# Mutating a minibinder against a Colletotrichum acetyltransferase

The target is an acetyltransferase from Colletotrichum, or possibly one domain of it.

Target sequence: MPIEIRTALERDLKRCAEIGHVAFGKCAFNKIMFPGYEPKDGFLGLRTTDLVRQLRDDPTVRMFVAIDTERRSGCEIVGFAKWHVYQNGMPSSKTKLHSWGSSCNVEACNLVFGGVGEMRDRLIQGRPCIYLHILVTEPQYQHRGVGQNLLAFGIQESLRLELPAYLEATEAGHSLYQKAGFDDVEVHRADLTKFGGHRPCMTWGMIREPYSWFP

Starting minibinder, 90 residues: SSDEDDIIIAQDSDFMELLMILMMMLEAEGNDEEDAEEAMQKIIKKADSNENGTITVSEIVDILIENGLAKDEDAARALVEDAIRQARNR

Co-folded model of the target and the binder:
């Protein structure tokens, strides 16, 4: 497949939000965190607007799309990555949130999202870094090098700026990042069994140092 | 912030989080997803049209009432203020 990586444009971002919605809709942990809530489009309009505002107004944001050049217009985007280049330091995460709304399991959301935020703050301590916030690929393009191609720009920025790269990996993405030279630093385990989960929600805090020889 | 203040909503990440929380609250009360989404987009357009990029709680409340998403001003204000509290939680 002829896959091209380019900088995202505003017109791409609705499609990027769609890919993200599909990628997260398969996760059993989302059903635990949002048990009675099944929006038709997963807040597609608001999520698109949010991405557009970030692209326009957040100078740390870098967005990239993966293009299948043989696919018809309107469907050619098959992957999306959002990086932050925090040269002046990563902002602190919000603390434990009461902010998940009445349609969600607040305790489950705080165990997963709040815990990952606390891990991020411990590992980075506000230091400058290159942060991978989002990496998603259409299911039929997974395991075809799209994810690796979307990582290349952030790894190059990490090397160019001499800043570490940081991310939080799900179980599904963990091996991709290990192969790209990211090392496990901490694992967060959210125990969701009291909410009906069958296994802990695992998230790995991973760092890649900016050394050109060793990934 | 104090309970007396109208909210000045700047162009920051808390604004979009507020709208996503508010949309979830509206849908949990049985409102149609498309109607709630339309109201959220109207709130964004209103904030963008205001010269300083802000919007007040009263303006958001008016949009909710005009779009049939709240029974009265007190109900709408309670939803909006609760969503703001959640979006600003430290």
């Amino acid at each position: 497949m002829p896959i091209e990586i380019r900088t995202a444009l505003e017109r791409d971002l609705k499609r990027c939000a769609e890919i993200g919605h599909v990628a997260f809709g398969k996760c059993a942990f989302n059903k635990i965190m949002f048990p009675g809530y099944e929006p038709k489009d997963g807040f597609l309009g608001l999520r698109t607007t949010d991405l557009v505002r970030q692209l326009r107004d957040d100078p740390t944001v870098r967005m990239f799309v993966a293009i299948d050049t043989e696919r018809r217009s309107g469907c050619e985007i098959v992957g999306f990555a959002k990086w932050h280049v925090y040269q002046n330091g990563m902002p602190s995460s919000k603390t434990k949130l009461h902010s998940w709304g009445s349609s969600c399991n607040v305790e489950a959301c705080n165990l997963v999202f709040g815990g990952v935020g606390e891990m991020r703050d411990r590992l980075i301590q506000g230091r400058p870094c290159i942060y991978l916030h989002i990496l998603v690929t259409e299911p039929q393009y997974q395991h075809r090098g799209v994810g690796q191609n979307l990582l290349a720009f952030g790894i190059q920025e990490s090397l160019r700026l001499e800043l570490p790269a940081y991310l939080e990996a799900t179980e599904a993405g963990h091996s991709l990042y290990q192969k790209a030279g990211f090392d496990d630093v901490e694992v967060h385990r959210a125990d969701l069994t009291k909410f009906g989960g069958h296994r802990p929600c695992m998230t790995w805090g991973m760092i890649r140092e900016p050394y050109s020889w060793f990934p | 912030s104090s309970d007396e203040d109208d909210i000045i909503i700047a162009q920051d990440s808390d604004f979009m989080e507020l709208l996503m929380i508010l949309m979830m609250m509206l849908e949990a009360e049985g409102n149609d997803e498309e109607d709630a989404e339309e109201a959220m987009q109207k709130i964004i357009k209103k904030a963008d049209s205001n010269e300083n990029g802000t919007i007040t709680v009263s303006e958001i409340v008016d949009i909710l009432i005009e779009n049939g998403l709240a029974k009265d001003e007190d109900a709408a204000r309670a939803l909006v203020e609760d969503a703001i509290r959640q979006a600003r939680n430290r």

The site on the target comprises a loop from Gly36 to Phe43, the helix that follows from Leu44 to Arg53, and a second loop around Lys94 to Ser103. The binder faces it mainly with helices 1 and 2, and with the end of helix 4. All structures and binding effects described here are computed, not measured. Each variant is made from the running best, initially the starting design, and compared with it. Mutations always refer to the binder.

## Met24Thr/Gln86Thr

Met24, in helix 1, rests against the target's Phe43 and Trp100, while Gln86, in helix 4, meets target Ser99. Replacing both with threonine is predicted to be very harmful. No reliable complex emerges. Threonine may be too short to reach the aromatic rings, although either mutation could be responsible.

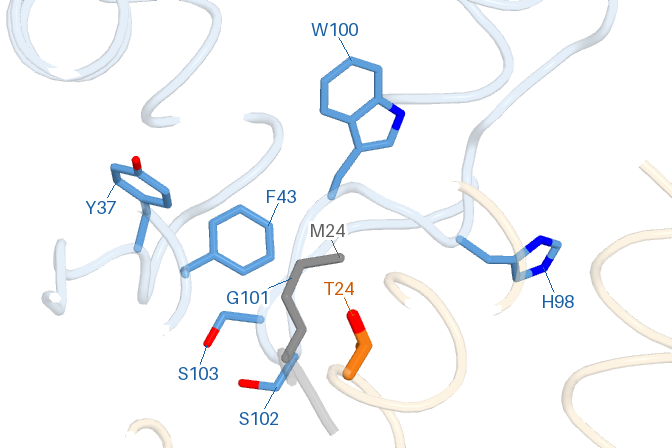
Met24Thr near target Tyr37, Phe43 and Trp100, with the old side chain gray, the new one orange and target residues blue. Dashes in these pictures mark polar contacts in a single prediction; the discussion ignores those that don't recur across predictions.

## Met24Arg/Ile44Val

This variant alters the same methionine along with Ile44 of helix 2, which only grazes target Leu46 and Thr49. It is inferior by the score, and its placement is uncertain. A charge may suit the aromatic patch poorly, but the valine's share is unknown.

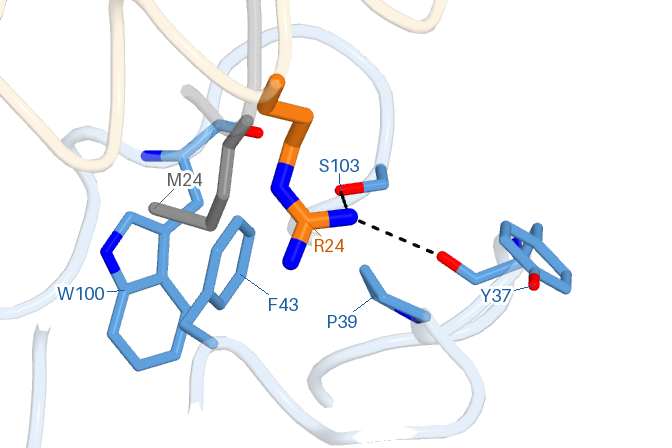
Met24Arg beside target Tyr37, Phe43 and Trp100.

## Phe15Thr

Phe15, in helix 1, makes only glancing contact with target Arg53. Threonine here is expected to hurt greatly, and leaves no dependable binding mode. So small a contact does not explain this; the ring may instead support the binder's own fold.

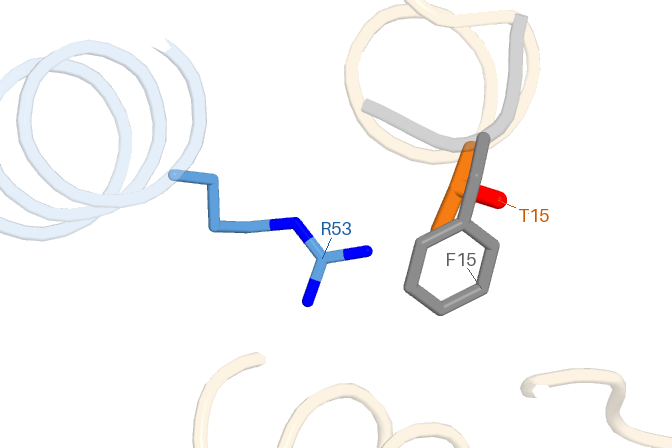
Phe15Thr with target Arg53.

## Gly53Arg

Binder Gly53 lies in a loop and has no persistent target contact. The arginine variant is superior by the score and becomes the running best. The new side chain forms a salt bridge with target Asp57, which plausibly outweighs its proximity to the target's own Arg53. Binder Glu33 also gains contact with target Phe43.

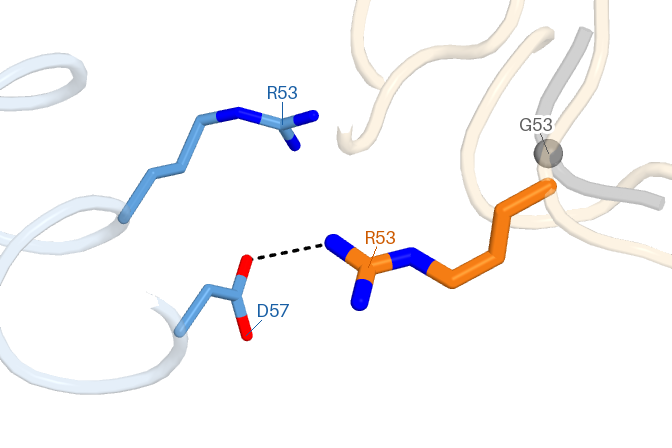
Gly53Arg near target Arg53 and Asp57.

## Gln86Leu/Ala87Asp

In helix 4, Gln86 touches target His98 and Ser99 and hydrogen-bonds to the latter's backbone, while the backbone of Ala87 bonds to target Lys94. The paired mutations are predicted to be very harmful. Leucine keeps the packing but cannot make the side-chain hydrogen bond, and Asp87 has no stable partner. Losing both polar links probably loosens this edge of the interface.

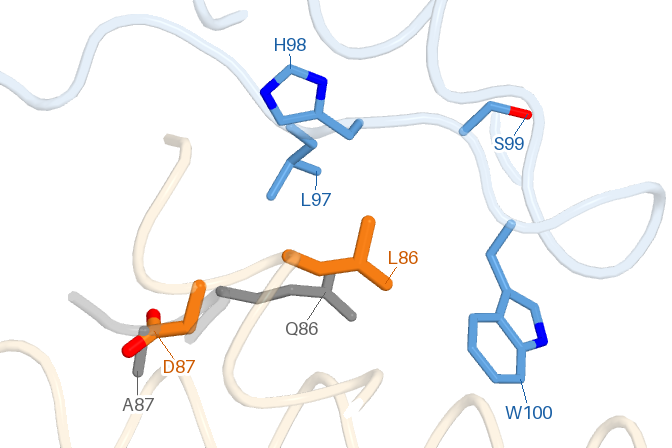
Gln86Leu/Ala87Asp beside target His98, Ser99 and Trp100.

## Met16Lys/Glu37Asn

Met16, in helix 1, lies across target Leu46, Thr49, Asp50 and Arg53. Glu37, in helix 2, hydrogen-bonds to the backbone of target Gly45 and Leu46. By the score, this variant is far inferior. It has no convincing docked position, perhaps because it both charges a packing residue and neutralizes an acid facing backbone amides.

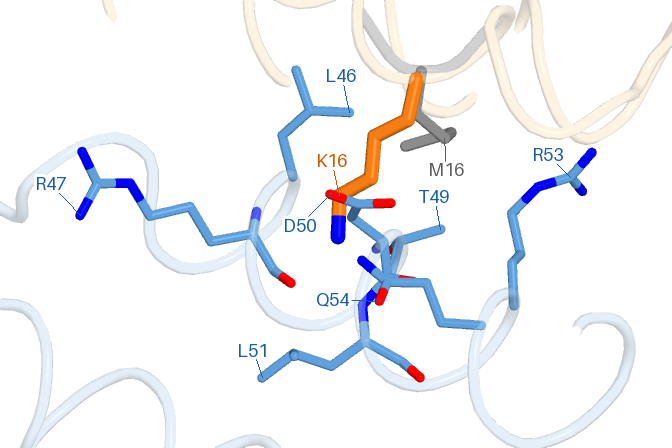
Met16Lys, overlaid on the earlier design's pose, near target Leu46, Thr49, Asp50 and Arg53.

## Met16Arg/Met24Ser

Met16 covers the target helix, and Met24 now contacts target Tyr37, Phe43 and Trp100. Exchanging them for arginine and serine is expected to hurt severely. The complex cannot be modelled with confidence, consistent with the loss of nonpolar packing at one or both positions.

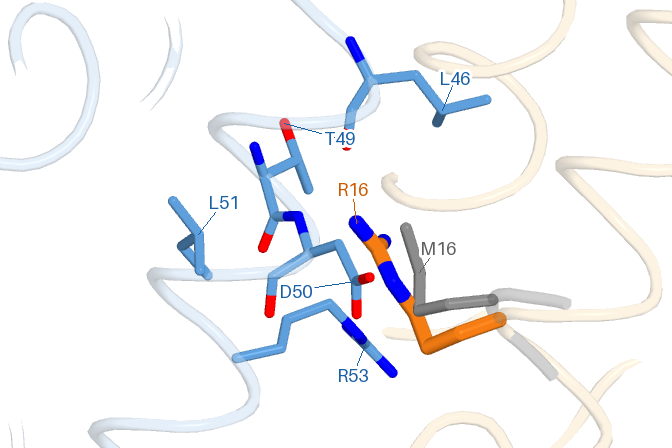
Met16Arg, overlaid on the earlier design's pose, near target Leu46, Asp50 and Arg53.

## Met23Ala/Glu37Asp

Met23, in helix 1, touches target Phe43 and Leu46, and Glu37 bonds to the backbone of target Gly45 and Leu46. Shortening both is predicted to be helpful, and both mutations enter the running best. Ala23 still meets Phe43, while Asp37 packs against that ring and extends its backbone bonding to target Leu44. A carboxylate suits the free amides at the start of a helix, and the smaller pair may seat it more closely, though their contributions cannot be separated.

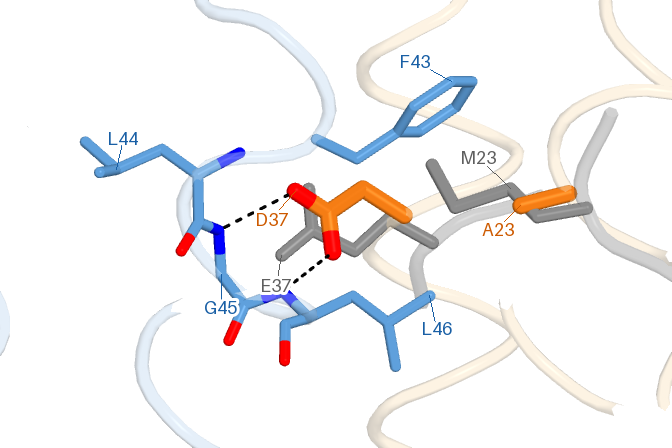
Glu37Asp and Met23Ala around target Phe43, Leu44, Gly45 and Leu46.

## Asp14Glu/Met40Phe

Asp14, in helix 1, forms a salt bridge with target Lys94; Met40, in helix 2, leans on target Leu46. Enlarging both gives a far inferior score. Glu14 loses the bridge. Phe40 adds contact with target Phe43, but binder Met20 and Met24 lose theirs, suggesting that the ring crowds its neighbours.

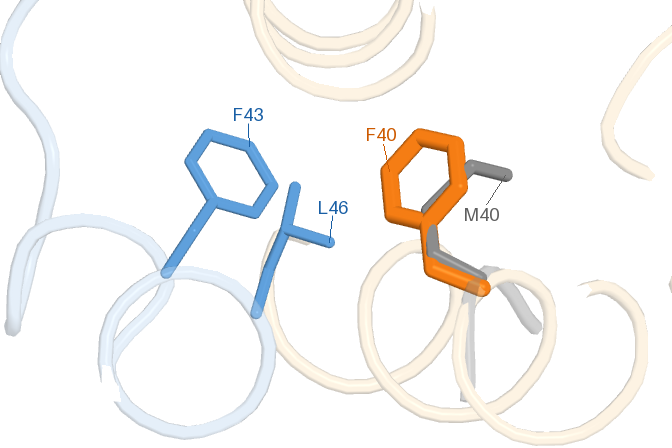
Met40Phe beside target Phe43 and Leu46.

## Met16Phe/Ala23Met

At this stage Met16 contacts target Thr49, Asp50 and Arg53, and Ala23 contacts target Phe43. Introducing phenylalanine and restoring methionine is predicted to be very harmful. Phe16 keeps the same partners, but Met23 meets target Leu46 in place of Phe43, and binder Glu17 loses its salt bridge to target Lys94. The added bulk may displace helix 1.

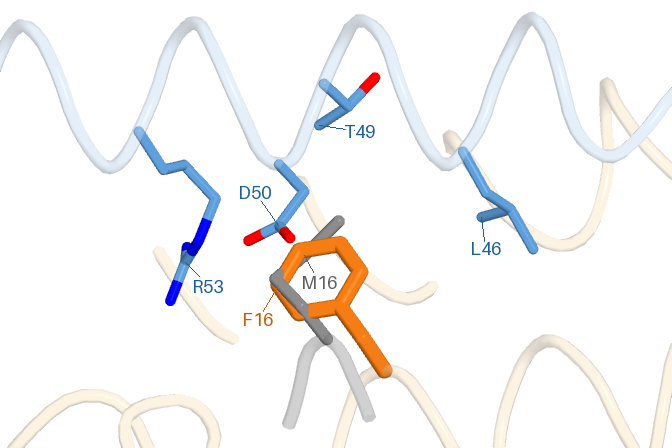
Met16Phe against target Leu46, Thr49, Asp50 and Arg53.

## Met16Asn/Met40Gly

Both methionines lie on the target helix, Met16 around Asp50 and Met40 at Leu46. Their replacement is expected to hurt badly, and no credible complex results. Nonpolar surface is removed, and glycine may also destabilize helix 2.

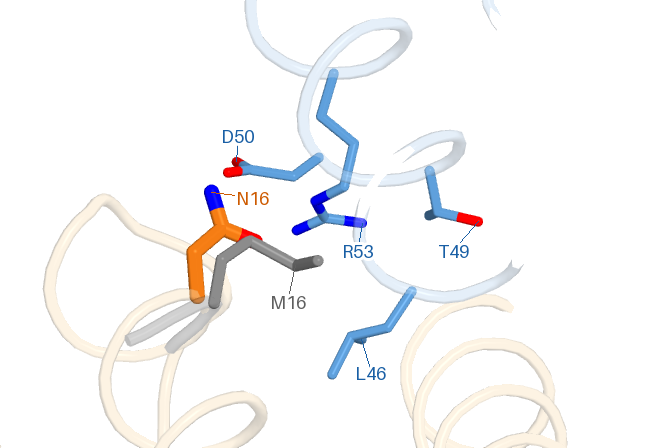
Met16Asn, overlaid on the earlier design's pose, near target Leu46, Thr49, Asp50 and Arg53.

## Asp37Gln/Arg53Met

Asp37 bonds to the target backbone from Leu44 to Leu46. Binder Arg53 now lies near target Arg53 without a steady salt bridge. Removing both charges is far inferior by the score, leaving the binder's position unresolved. Loss of the carboxylate at the helix start is the likelier cause, but is not tested alone.

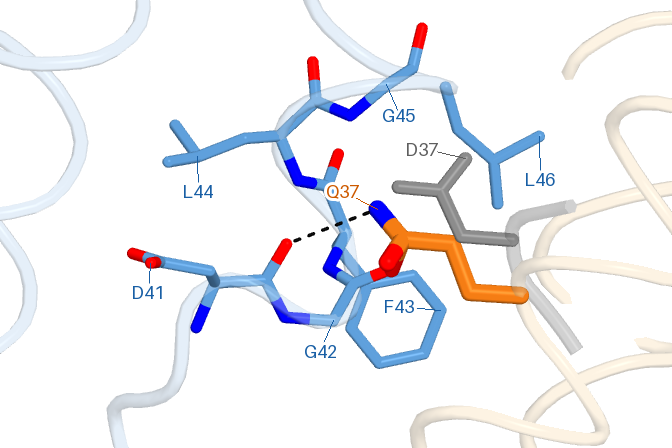
Asp37Gln near target Phe43, Leu44, Gly45 and Leu46.

## Ile21Phe/Arg53Tyr

Ile21, in helix 1, packs against target His98 and Trp100, while binder Arg53 sits near its target namesake. Aromatic residues at both positions are predicted to be harmful. Phe21 retains only Trp100, and Tyr53 finds no lasting partner. Binder Met24 also loses target Phe43, so the larger ring at 21 may disturb nearby packing.

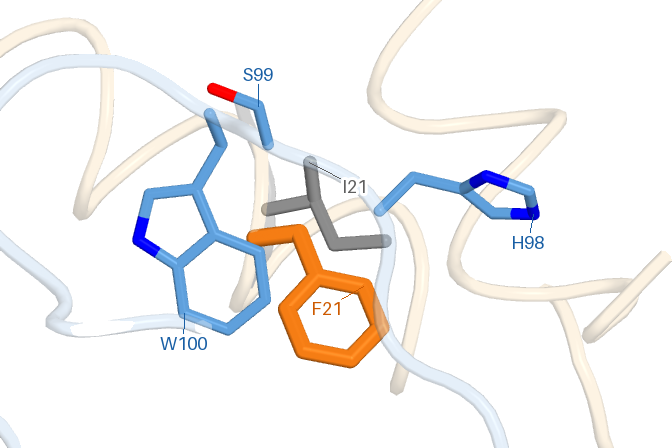
Ile21Phe beside target His98, Ser99 and Trp100.

## Glu33Ala

Glu33, in helix 2, hydrogen-bonds to target Tyr37 and to the backbone of Lys40, Gly42 and Phe43 in the same loop. Alanine is expected to hurt. It keeps only a contact with Phe43, which suggests that the hydrogen bonds are worth more than relief from the nearby negative charge of target Asp41.

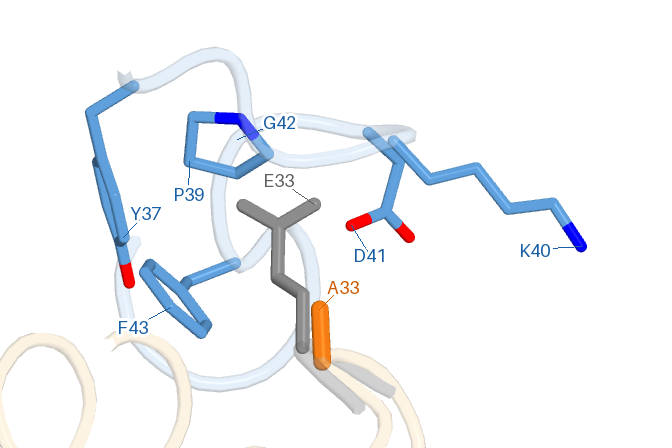
Glu33Ala beside the target loop from Tyr37 to Phe43.

## Gln41Tyr

Gln41, in helix 2, hydrogen-bonds to target Thr49 and the backbone of target Gly45. The score places the tyrosine variant far below the running best. No trustworthy pose is found; a rigid ring probably cannot reproduce the amide's bonds in this space.

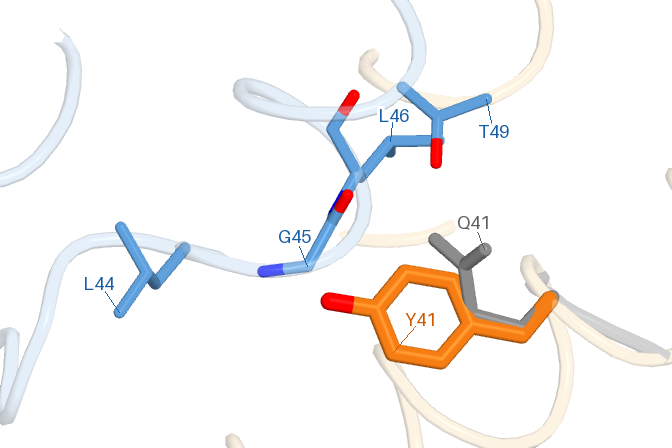
Gln41Tyr, overlaid on the earlier design's pose, near target Gly45, Leu46 and Thr49.

## Asp37Val/Ile65Val

Asp37 caps the target helix, whereas Ile65, in helix 3, has no regular target contact. Valine at both is predicted to be very harmful. Val37 touches target Gly42 and Leu46 but forms none of the backbone hydrogen bonds, which is the likely explanation. Val65 likewise lacks a target partner, though an effect on folding is possible.

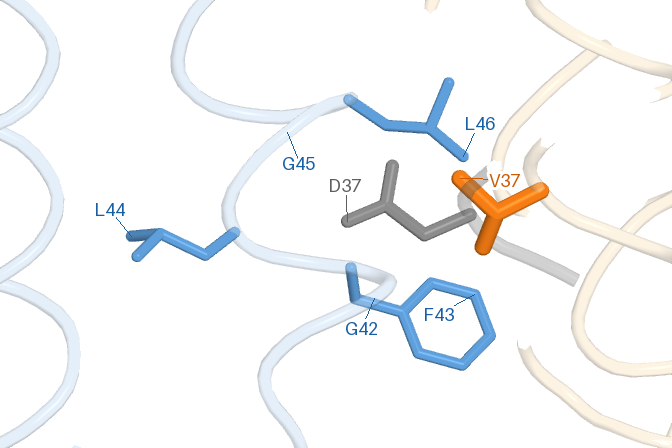
Asp37Val near target Gly42, Leu44, Gly45 and Leu46.

## Met20Phe/Met24Phe

In helix 1, Met20 contacts target Phe43, Leu46 and Arg47, and Met24 contacts target Tyr37, Phe43 and Trp100. The double phenylalanine variant is superior by the score and becomes the running best. Phe20 lies along Leu46, Arg47 and Asp50, Phe24 keeps all three aromatic partners, and binder Met16 regains Leu46. Broad, rigid rings may fill these surfaces better than methionine, although neither mutation is isolated.

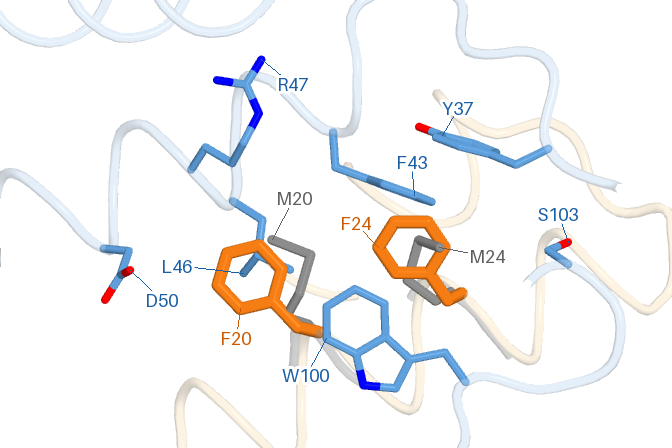
Met24Phe and Met20Phe among target Tyr37, Phe43, Leu46, Arg47, Asp50 and Trp100.

## The resulting design and the target's preferences

The best design overall carries Met20Phe/Met23Ala/Met24Phe/Glu37Asp/Gly53Arg. It is far superior to the start by the score, and its interface is predicted with confidence.

Final sequence: SSDEDDIIIAQDSDFMELLFILAFMLEAEGNDEEDADEAMQKIIKKADSNENRTITVSEIVDILIENGLAKDEDAARALVEDAIRQARNR

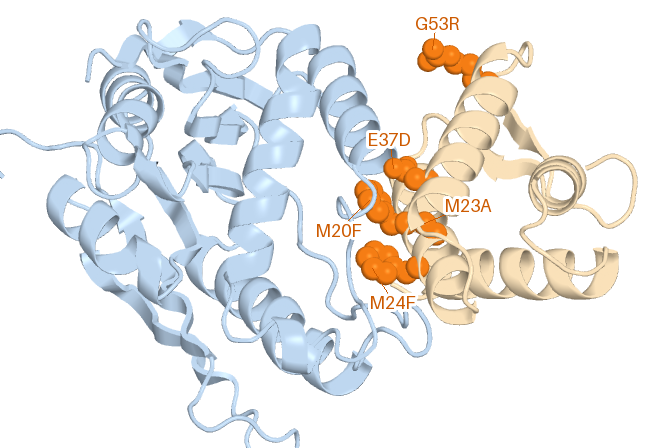
The final complex, with the target pale blue, the binder pale orange and side chains that differ from the start as orange spheres.

The predictions favor a nonpolar face on helix 1: Phe24 against the target's aromatic Tyr37, Phe43 and Trp100, Phe20 and Met16 along the target helix, Ile21 by target His98 and Trp100, and a small Ala23. Met40 adds cover for target Leu46, and Phe15 is worth keeping despite its minimal contact.

On helix 2 they favor precise hydrogen bonding, with Asp37 at the start of the target helix, Glu33 on the preceding loop and Gln41 at target Gly45 and Thr49. At the edges, Asp14 and Glu17 pair with target Lys94, and Gln86 bonds to target Ser99. Arginine is preferred to glycine at binder position 53, although its salt bridge does not persist.

The predictions argue against polar or charged residues at binder positions 16 and 24, neutral ones at 33 and 37, and aromatic rings at 16, 21, 40 and 41. Apart from those for 33 and 41, these cautions rest on paired mutations and are correspondingly less certain.